# Designing a minibinder against a DUF2573 domain-containing protein

The target was a DUF2573 domain-containing protein from Bacillaceae, and the sequence used may represent a single domain of it.

Target sequence: MNDQFTEQFDGLIEKYTELLTGENDFELQEKVRYWALYSYIAKSMPALAKHWNATYPEAKQDMIKLIQEIKKLNDDYREQKEKA

Starting design, a 75-residue minibinder: SSEELEEELERLFREFVREMAKGIAKSLKEGDYEWAKALYDTYEIHKRFYLDAGGRLSEEEIKEEFLRTLREHYQ

Computed backbone of the complex, before any changes:
Amino acid sequence: MNDQFTEQFDGLIEKYTELLTGENDFELQEKVRYWALYSYIAKSMPALAKHWNATYPEAKQDMIKLIQEIKKLNDDYREQKEKA
Amino acid sequence: SSEELEEELERLFREFVREMAKGIAKSLKEGDYEWAKALYDTYEIHKRFYLDAGGRLSEEEIKEEFLRTLREHYQ
Repeated sequence: MNDQFTEQFDGLIEKYTELLTGENDFELQEKVRYWALYSYIAKSMPALAKHWNATYPEAKQDMIKLIQEIKKLNDDYREQKEKA
Repeated sequence: SSEELEEELERLFREFVREMAKGIAKSLKEGDYEWAKALYDTYEIHKRFYLDAGGRLSEEEIKEEFLRTLREHYQ
């Protein structure tokens, strides 16, 4: 993987984050990366996600908080778009 | 093959809806309501994005599949 690909893929994540939340803060982009990958794993390999949650209960709680944050930002962004 | 791509994306999204509903049903049966809510929030965000992106399934069709799957697996 070269630097051009990395920069272009980072741009995809930034755009994805903006489409979901209306924001593109770097810290938020990292949270969206974790959420997106975990969402895929939970769908495609649910036993793995369940095992990880049981193995690392503090990480499970961090994931719950991360999901809640993204959901609130998504809710607020959609409400703003509906008023505009 | 644009039609073939659209059919595959619809199939993958239906699969996602069913798997999330199964996971939610299991979490509810185990009394893990906080996790059930987290899975529901994830499902809802993805449903919104699918619809915003012009997905062929209607919101009503998605909700029906979700609820049917949830009921089937809650018992």

The site lay on the target's helices. It combined aromatic and aliphatic residues, including Tyr16, Trp35, Tyr38, Ile64 and Ile67, with charged ones such as Lys43, Lys60, Lys71, Asp75 and Arg78.

All structures and changes in binding described here were computed, not measured. Each variant was compared with the parent sequence, meaning the best design up to that point. The starting design was the first parent, and it could not be placed on the target with confidence.

1. With Ala38 to Arg in helix 2, the binder was predicted to underperform the parent sequence. Neither design had a reliable position on the target, so no contact could explain the loss. Ala38 stayed.

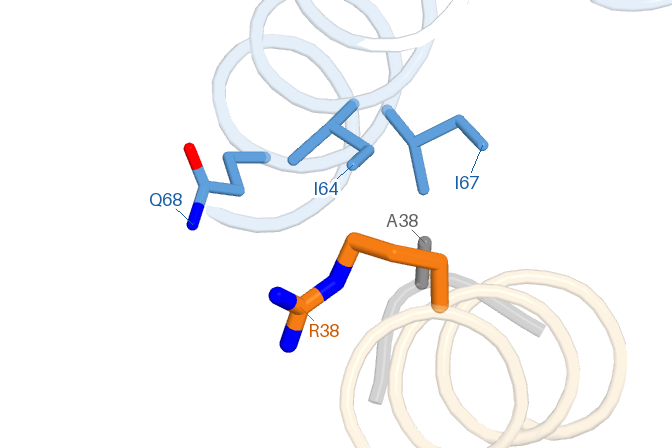
Binder Ala38 to Arg near target Ile64, Ile67 and Gln68, with the old side chain in gray, the new one in orange and target residues in blue. Dashes in these pictures mark polar contacts in a single prediction; the text goes by what most predictions agree on, which may be fewer bonds.

2. For the variant combining Glu19 to Lys in helix 1 with Phe49 to Tyr and Asp52 to Arg in helix 2, predicted binding was weaker than the parent's. Exchanging acids for bases may have been unfavorable against a site rich in lysine. However, the placement remained uncertain and the effects could not be separated. None of the mutations was kept.

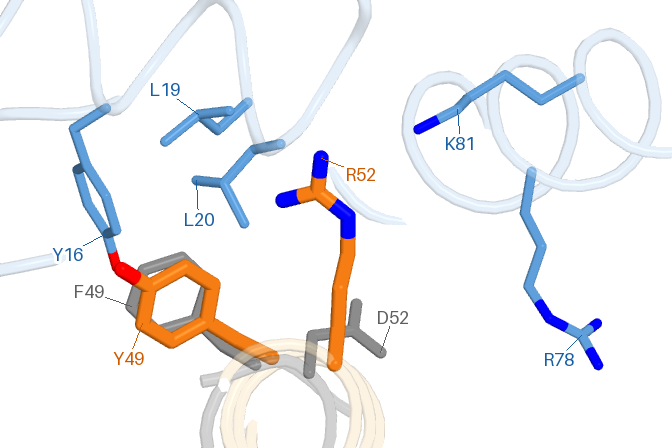
Binder Asp52 to Arg and Phe49 to Tyr, with target Tyr16, Leu19, Leu20, Arg78 and Lys81.

3. Once Glu44 to Trp was made in helix 2, the binder was expected to bind about as before. Adding a large aromatic surface here did not settle it into a dependable pose, and the parent sequence was unchanged.

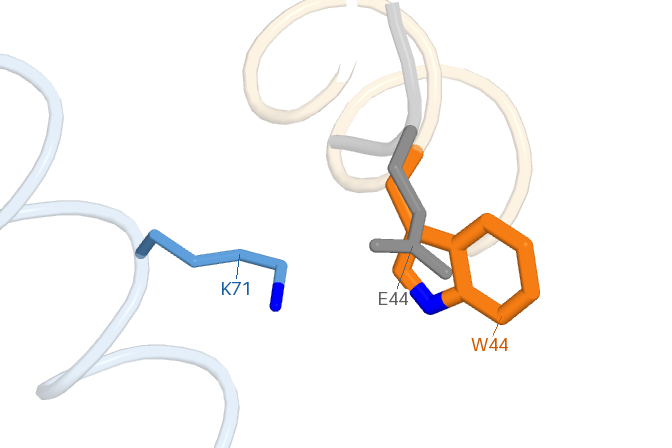
Binder Glu44 to Trp beside target Lys71.

4. A binder carrying Asp32 to Ala in a loop, plus Asp41 to Glu and Phe49 to Leu in helix 2, fell short of the parent in the prediction. There was still no trustworthy interface from which to read a cause, and the starting design remained the parent.

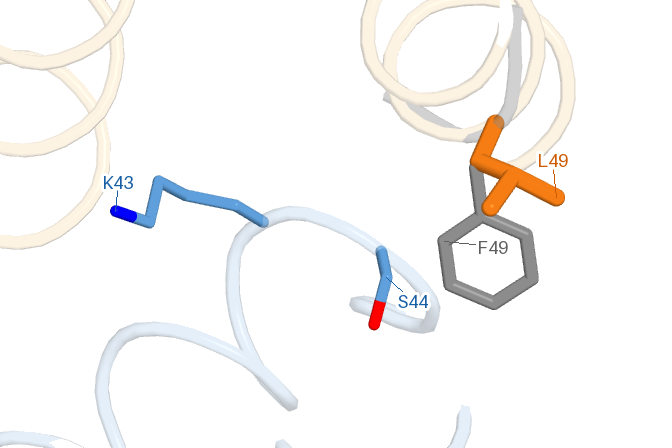
Binder Phe49 to Leu near target Lys43 and Ser44, with the old binder laid onto the new pose.

5. For Leu12 to Glu in helix 1, computed binding was far stronger than the parent's. The binder now took up a confident pose, in which Glu12 formed a salt bridge with target Lys43. Leucine has no charge to offer a lysine, so the new carboxylate plausibly helped fix helix 1 in place, although the gain may reflect the whole interface settling. This variant became the parent sequence.

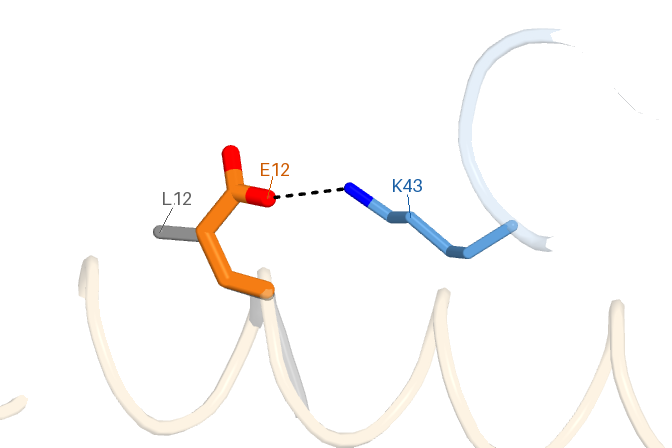
Binder Leu12 to Glu beside target Lys43.

6. After Phe49 to Gln in helix 2, the binder was predicted to hold the target more tightly. Phe49 had rested against target Tyr16 and Leu19. Gln49 still packed against Tyr16 and also hydrogen-bonded to it, while the Leu19 contact disappeared, as did one between binder Ile45 and target Asn74. Tyrosine offers a hydroxyl as well as a ring, and a well-placed amide may have been worth more than the lost packing. Gln49 was carried forward.

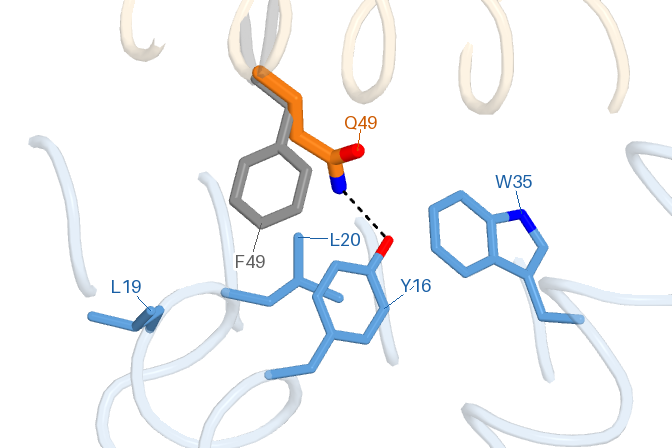
Binder Phe49 to Gln among target Tyr16, Leu19, Leu20 and Trp35.

7. With Ala38 to Met in helix 2, the modelled binder performed far worse than the parent. Both side chains touched target Ile67, but packing was lost elsewhere: binder Phe16 left target Lys43, binder Met20 left target Ala42, and binder Ile45 left target Ile70. Such scattered losses suggested that the longer side chain wedged the surfaces apart. Alanine was retained.

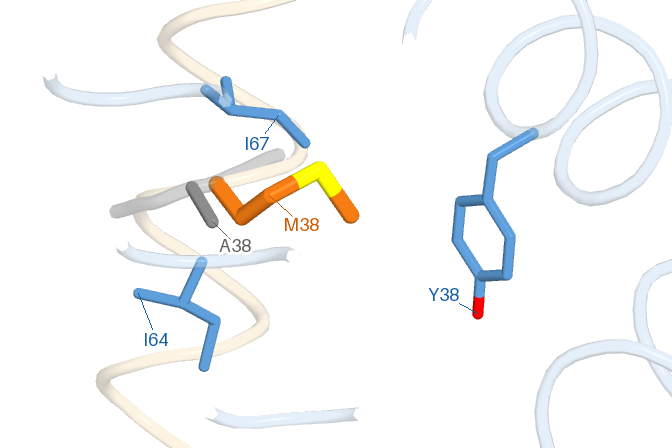
Binder Ala38 to Met near target Tyr38, Ile64 and Ile67.

8. The His73 to Asn variant, altered in helix 3, had predicted binding on par with the parent's. Neither residue made a lasting contact with the target, which probably explained the indifference. His73 stayed.

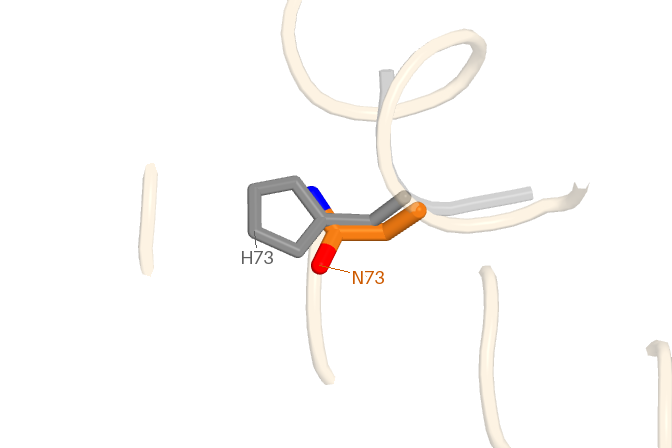
Binder His73 to Asn, with no target residue close enough to be drawn.

9. When Trp35 to Leu was introduced in helix 2, the binder was expected to bind more loosely. Its tryptophan had spread across target Tyr38, Lys60, Met63, Ile64 and Ile67, whereas leucine reached only Lys60. Binder Ala38 gained a contact with target Ile64, but this apparently could not replace the broad indole ring. The mutation was dropped.

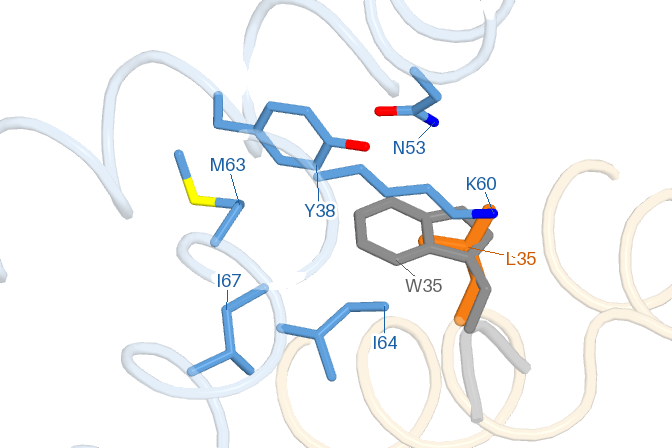
Binder Trp35 to Leu with target Tyr38, Asn53, Lys60, Met63, Ile64 and Ile67.

10. With Ile45 to Val in helix 2, the binder was predicted to perform like the parent. Valine kept the packing against target Trp35 and Lys71 and exchanged Ile70 for Asn74, while binder Gln49 picked up target Leu20. Meanwhile, binder Asp41 lost its salt bridge to target Lys71, and binder Thr42 lost its hydrogen bond and packing with target Trp35. The contacts alone did not explain why this came out even. Ile45 remained in the parent.

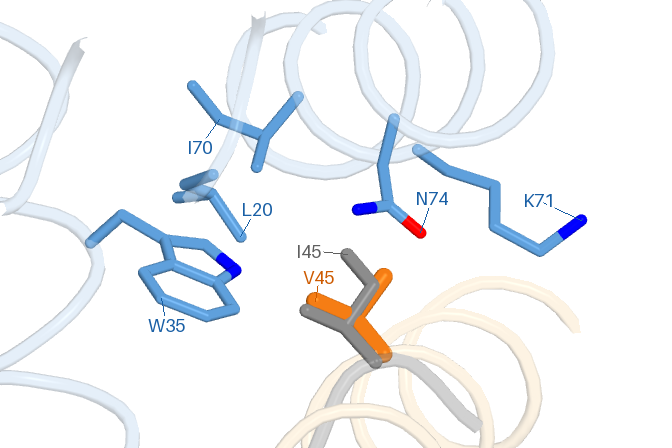
Binder Ile45 to Val among target Leu20, Trp35, Ile70, Lys71 and Asn74.

11. For Glu30 to Asp in helix 1, computed binding was about level with the parent's. Glu30 had formed a salt bridge with target Lys50, and the shorter aspartate found no steady partner. That bridge therefore seemed to contribute little, as is common for ion pairs exposed to water. The mutation was not carried forward.

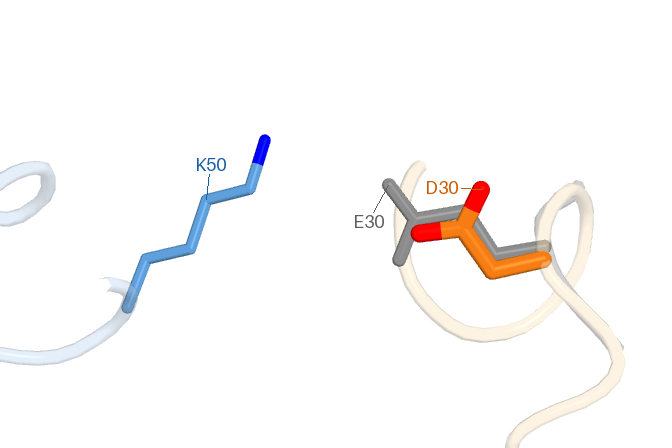
Binder Glu30 to Asp beside target Lys50.

12. Once Glu19 to Pro and Met20 to Val in helix 1 were combined with Glu34 to Arg in helix 2, predicted binding loosened. Binder Glu34 had only grazed target Gln61 and Ile64, whereas Arg34 hydrogen-bonded to the former and packed against the latter, which binder Ala38 now also reached. Pro19 still touched target Lys43, but Val20 lost methionine's contacts with target Ala42 and Lys43. Binder Glu15 also lost its salt bridge to Lys43, and binder Ile45 parted from target Ile70. Proline may have distorted helix 1, though no single mutation could be blamed. The parent was retained.

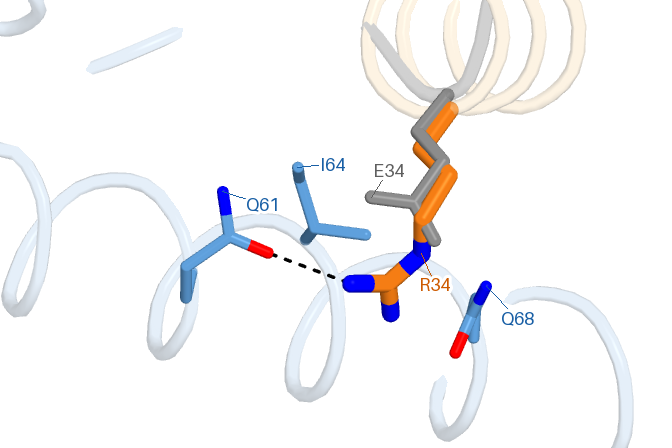
Binder Glu34 to Arg near target Gln61, Ile64 and Gln68.

13. A binder with Ala38 to Glu, Glu44 to Leu and Asp52 to Leu, all in helix 2, was predicted to do far worse than the parent, and it could no longer be placed reliably. In the parent, Ala38 had sat against target Ile67, while Glu44 and Asp52 formed salt bridges with target Lys71 and Arg78, respectively. Pushing a charge toward a hydrophobic residue and removing those bridges could each have contributed. The variant was set aside.

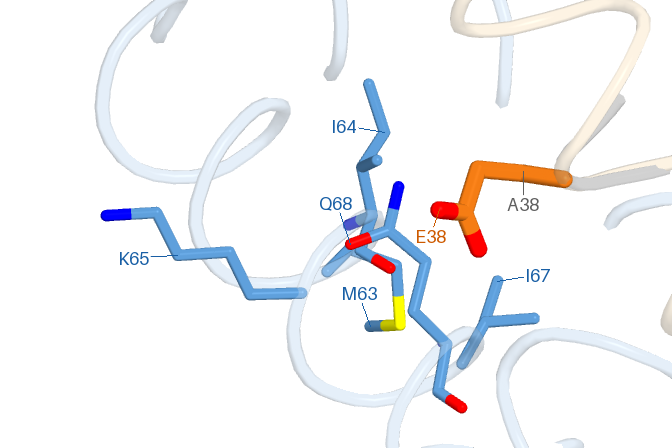
Binder Ala38 to Glu near target Met63, Ile64, Lys65, Ile67 and Gln68, with the variant laid onto the earlier design's pose.

14. For Glu30 to Val in helix 1, together with Glu44 to Asp and Ile45 to Leu in helix 2, modelled binding was stronger than the parent's. Val30 gave up the salt bridge to target Lys50, while Asp44 preserved both packing and charge pairing with target Lys71. Leu45 lay against target Trp35, Lys71 and Asn74, letting go of Ile70, and binder Ala38 gained target Ile64. Helix 2 may have seated better, but Val45 had reached the same partners without benefit, so the source of the gain was unclear. All three mutations entered the parent sequence.

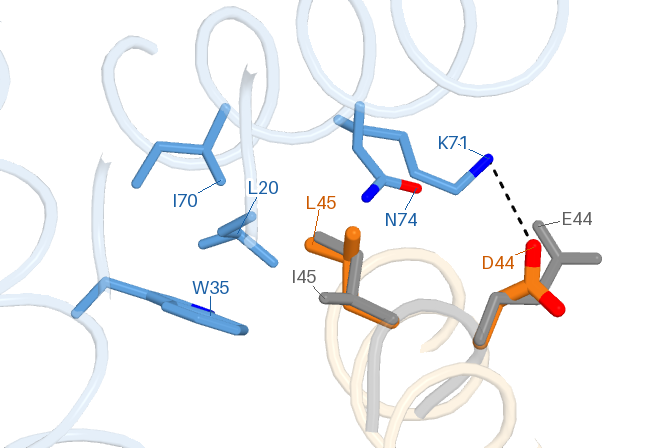
Binder Ile45 to Leu and Glu44 to Asp, with target Leu20, Trp35, Ile70, Lys71 and Asn74.

15. When Trp35 to Leu was made in this new parent, the binder was again predicted to bind less tightly. Leucine kept target Lys60 but lost Tyr38, Met63 and Ile64. Binder His46 also lost its hydrogen bond and packing with target Ser39, although binder Met20 gained a contact with target Lys43. The same result in a different background strengthened the case for a large ring, and tryptophan stayed.

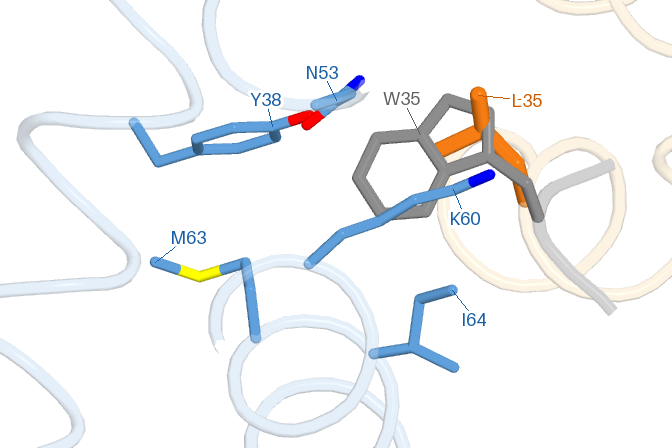
Binder Trp35 to Leu near target Tyr38, Asn53, Lys60, Met63 and Ile64.

16. With Arg48 to Glu in helix 2, the binder underperformed the parent in the prediction. Arg48 had been close to the like charges of target Lys71 and Arg78, yet it packed against Arg78, hydrogen-bonded to target Asn74 and formed a salt bridge with target Asp75. Glu48 kept the packing and paired with Arg78 but lost Asn74 and Asp75, and binder Ala38 slipped off target Ile64. Arginine's polar network apparently outweighed the nearby repulsion. Arg48 was kept.

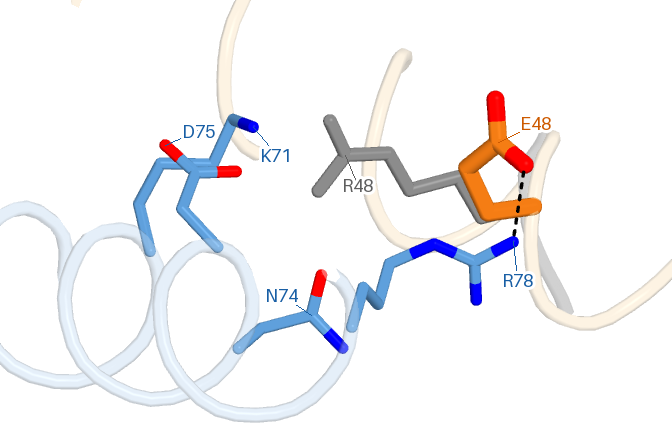
Binder Arg48 to Glu among target Lys71, Asn74, Asp75 and Arg78.

17. For Trp35 to Glu in helix 2, computed binding was far weaker than the parent's. Glutamate hydrogen-bonded to target Tyr38 and touched Lys60, and binder Met20 gained target Lys43, but the packing against target Tyr38, Met63 and Ile64 was gone. The penalty exceeded leucine's, plausibly because a carboxylate is costly to strip of water beside a largely nonpolar patch. The parent was unchanged.

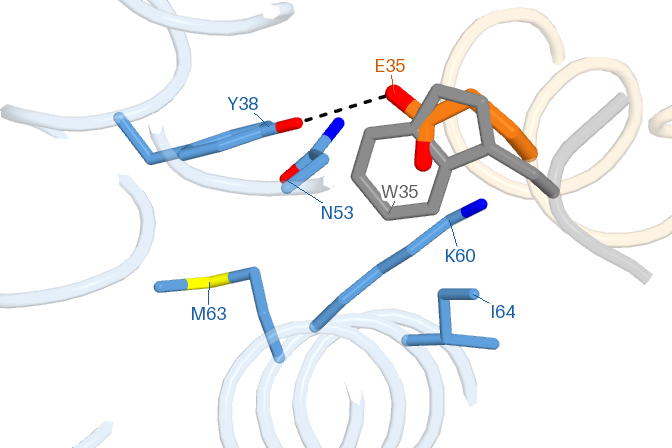
Binder Trp35 to Glu with target Tyr38, Asn53, Lys60, Met63 and Ile64.

18. Once Trp35 to Leu, Thr42 to Leu and Arg48 to Glu were combined in helix 2, the binder was expected to bind far more loosely. Leu35 retained only target Lys60 and Ile64, and Glu48 merely packed against target Arg78. Leu42 lost threonine's hydrogen bond to target Trp35 but touched that residue, Tyr38 and Ile67. Binder Leu45 gained target Ile70, while binder Gln49 lost its packing against target Tyr16. The mutations at 35 and 48 had each been unfavorable alone, so the effect of Leu42 remained unknown. None was kept.

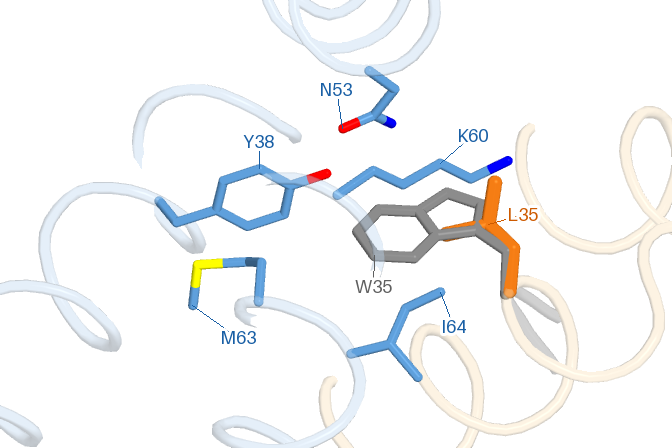
Binder Trp35 to Leu in the combined variant, near target Tyr38, Asn53, Lys60, Met63 and Ile64.

The best design overall was variant 14, whose predicted binding was far better than the starting design's and whose interface was modelled with confidence. It carried Leu12 to Glu, Glu30 to Val, Glu44 to Asp, Ile45 to Leu and Phe49 to Gln.

Final sequence: SSEELEEELEREFREFVREMAKGIAKSLKVGDYEWAKALYDTYDLHKRQYLDAGGRLSEEEIKEEFLRTLREHYQ

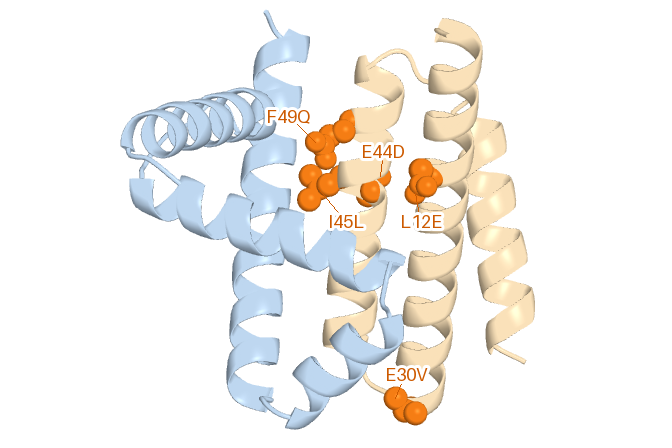
The whole final complex, with the target in pale blue, the binder in pale orange and the side chains that differ from the start as orange spheres.

Against this target, the predictions favored acidic binder residues facing the site's positive charges. The clearest case was Glu12, which joined binder Glu15 in pairing with target Lys43. Binder Asp32, Asp44 and Asp52 paired with target Lys60, Lys71 and Arg78, respectively, although their separate contributions were not established.

Along binder helix 2, the predictions favored a broad aromatic ring at 35, a small side chain at 38, arginine at 48 facing target Asn74 and Asp75, and glutamine at 49 facing target Tyr16. Position 45 accepted several aliphatic side chains, and binder Thr42 and His46 supplied hydrogen bonds to target Trp35 and Ser39. Binder positions 30 and 73 appeared tolerant. The changes to avoid were a smaller or charged residue at 35, bulk or charge at 38, and charge reversal at 48, with less direct evidence against proline at 19.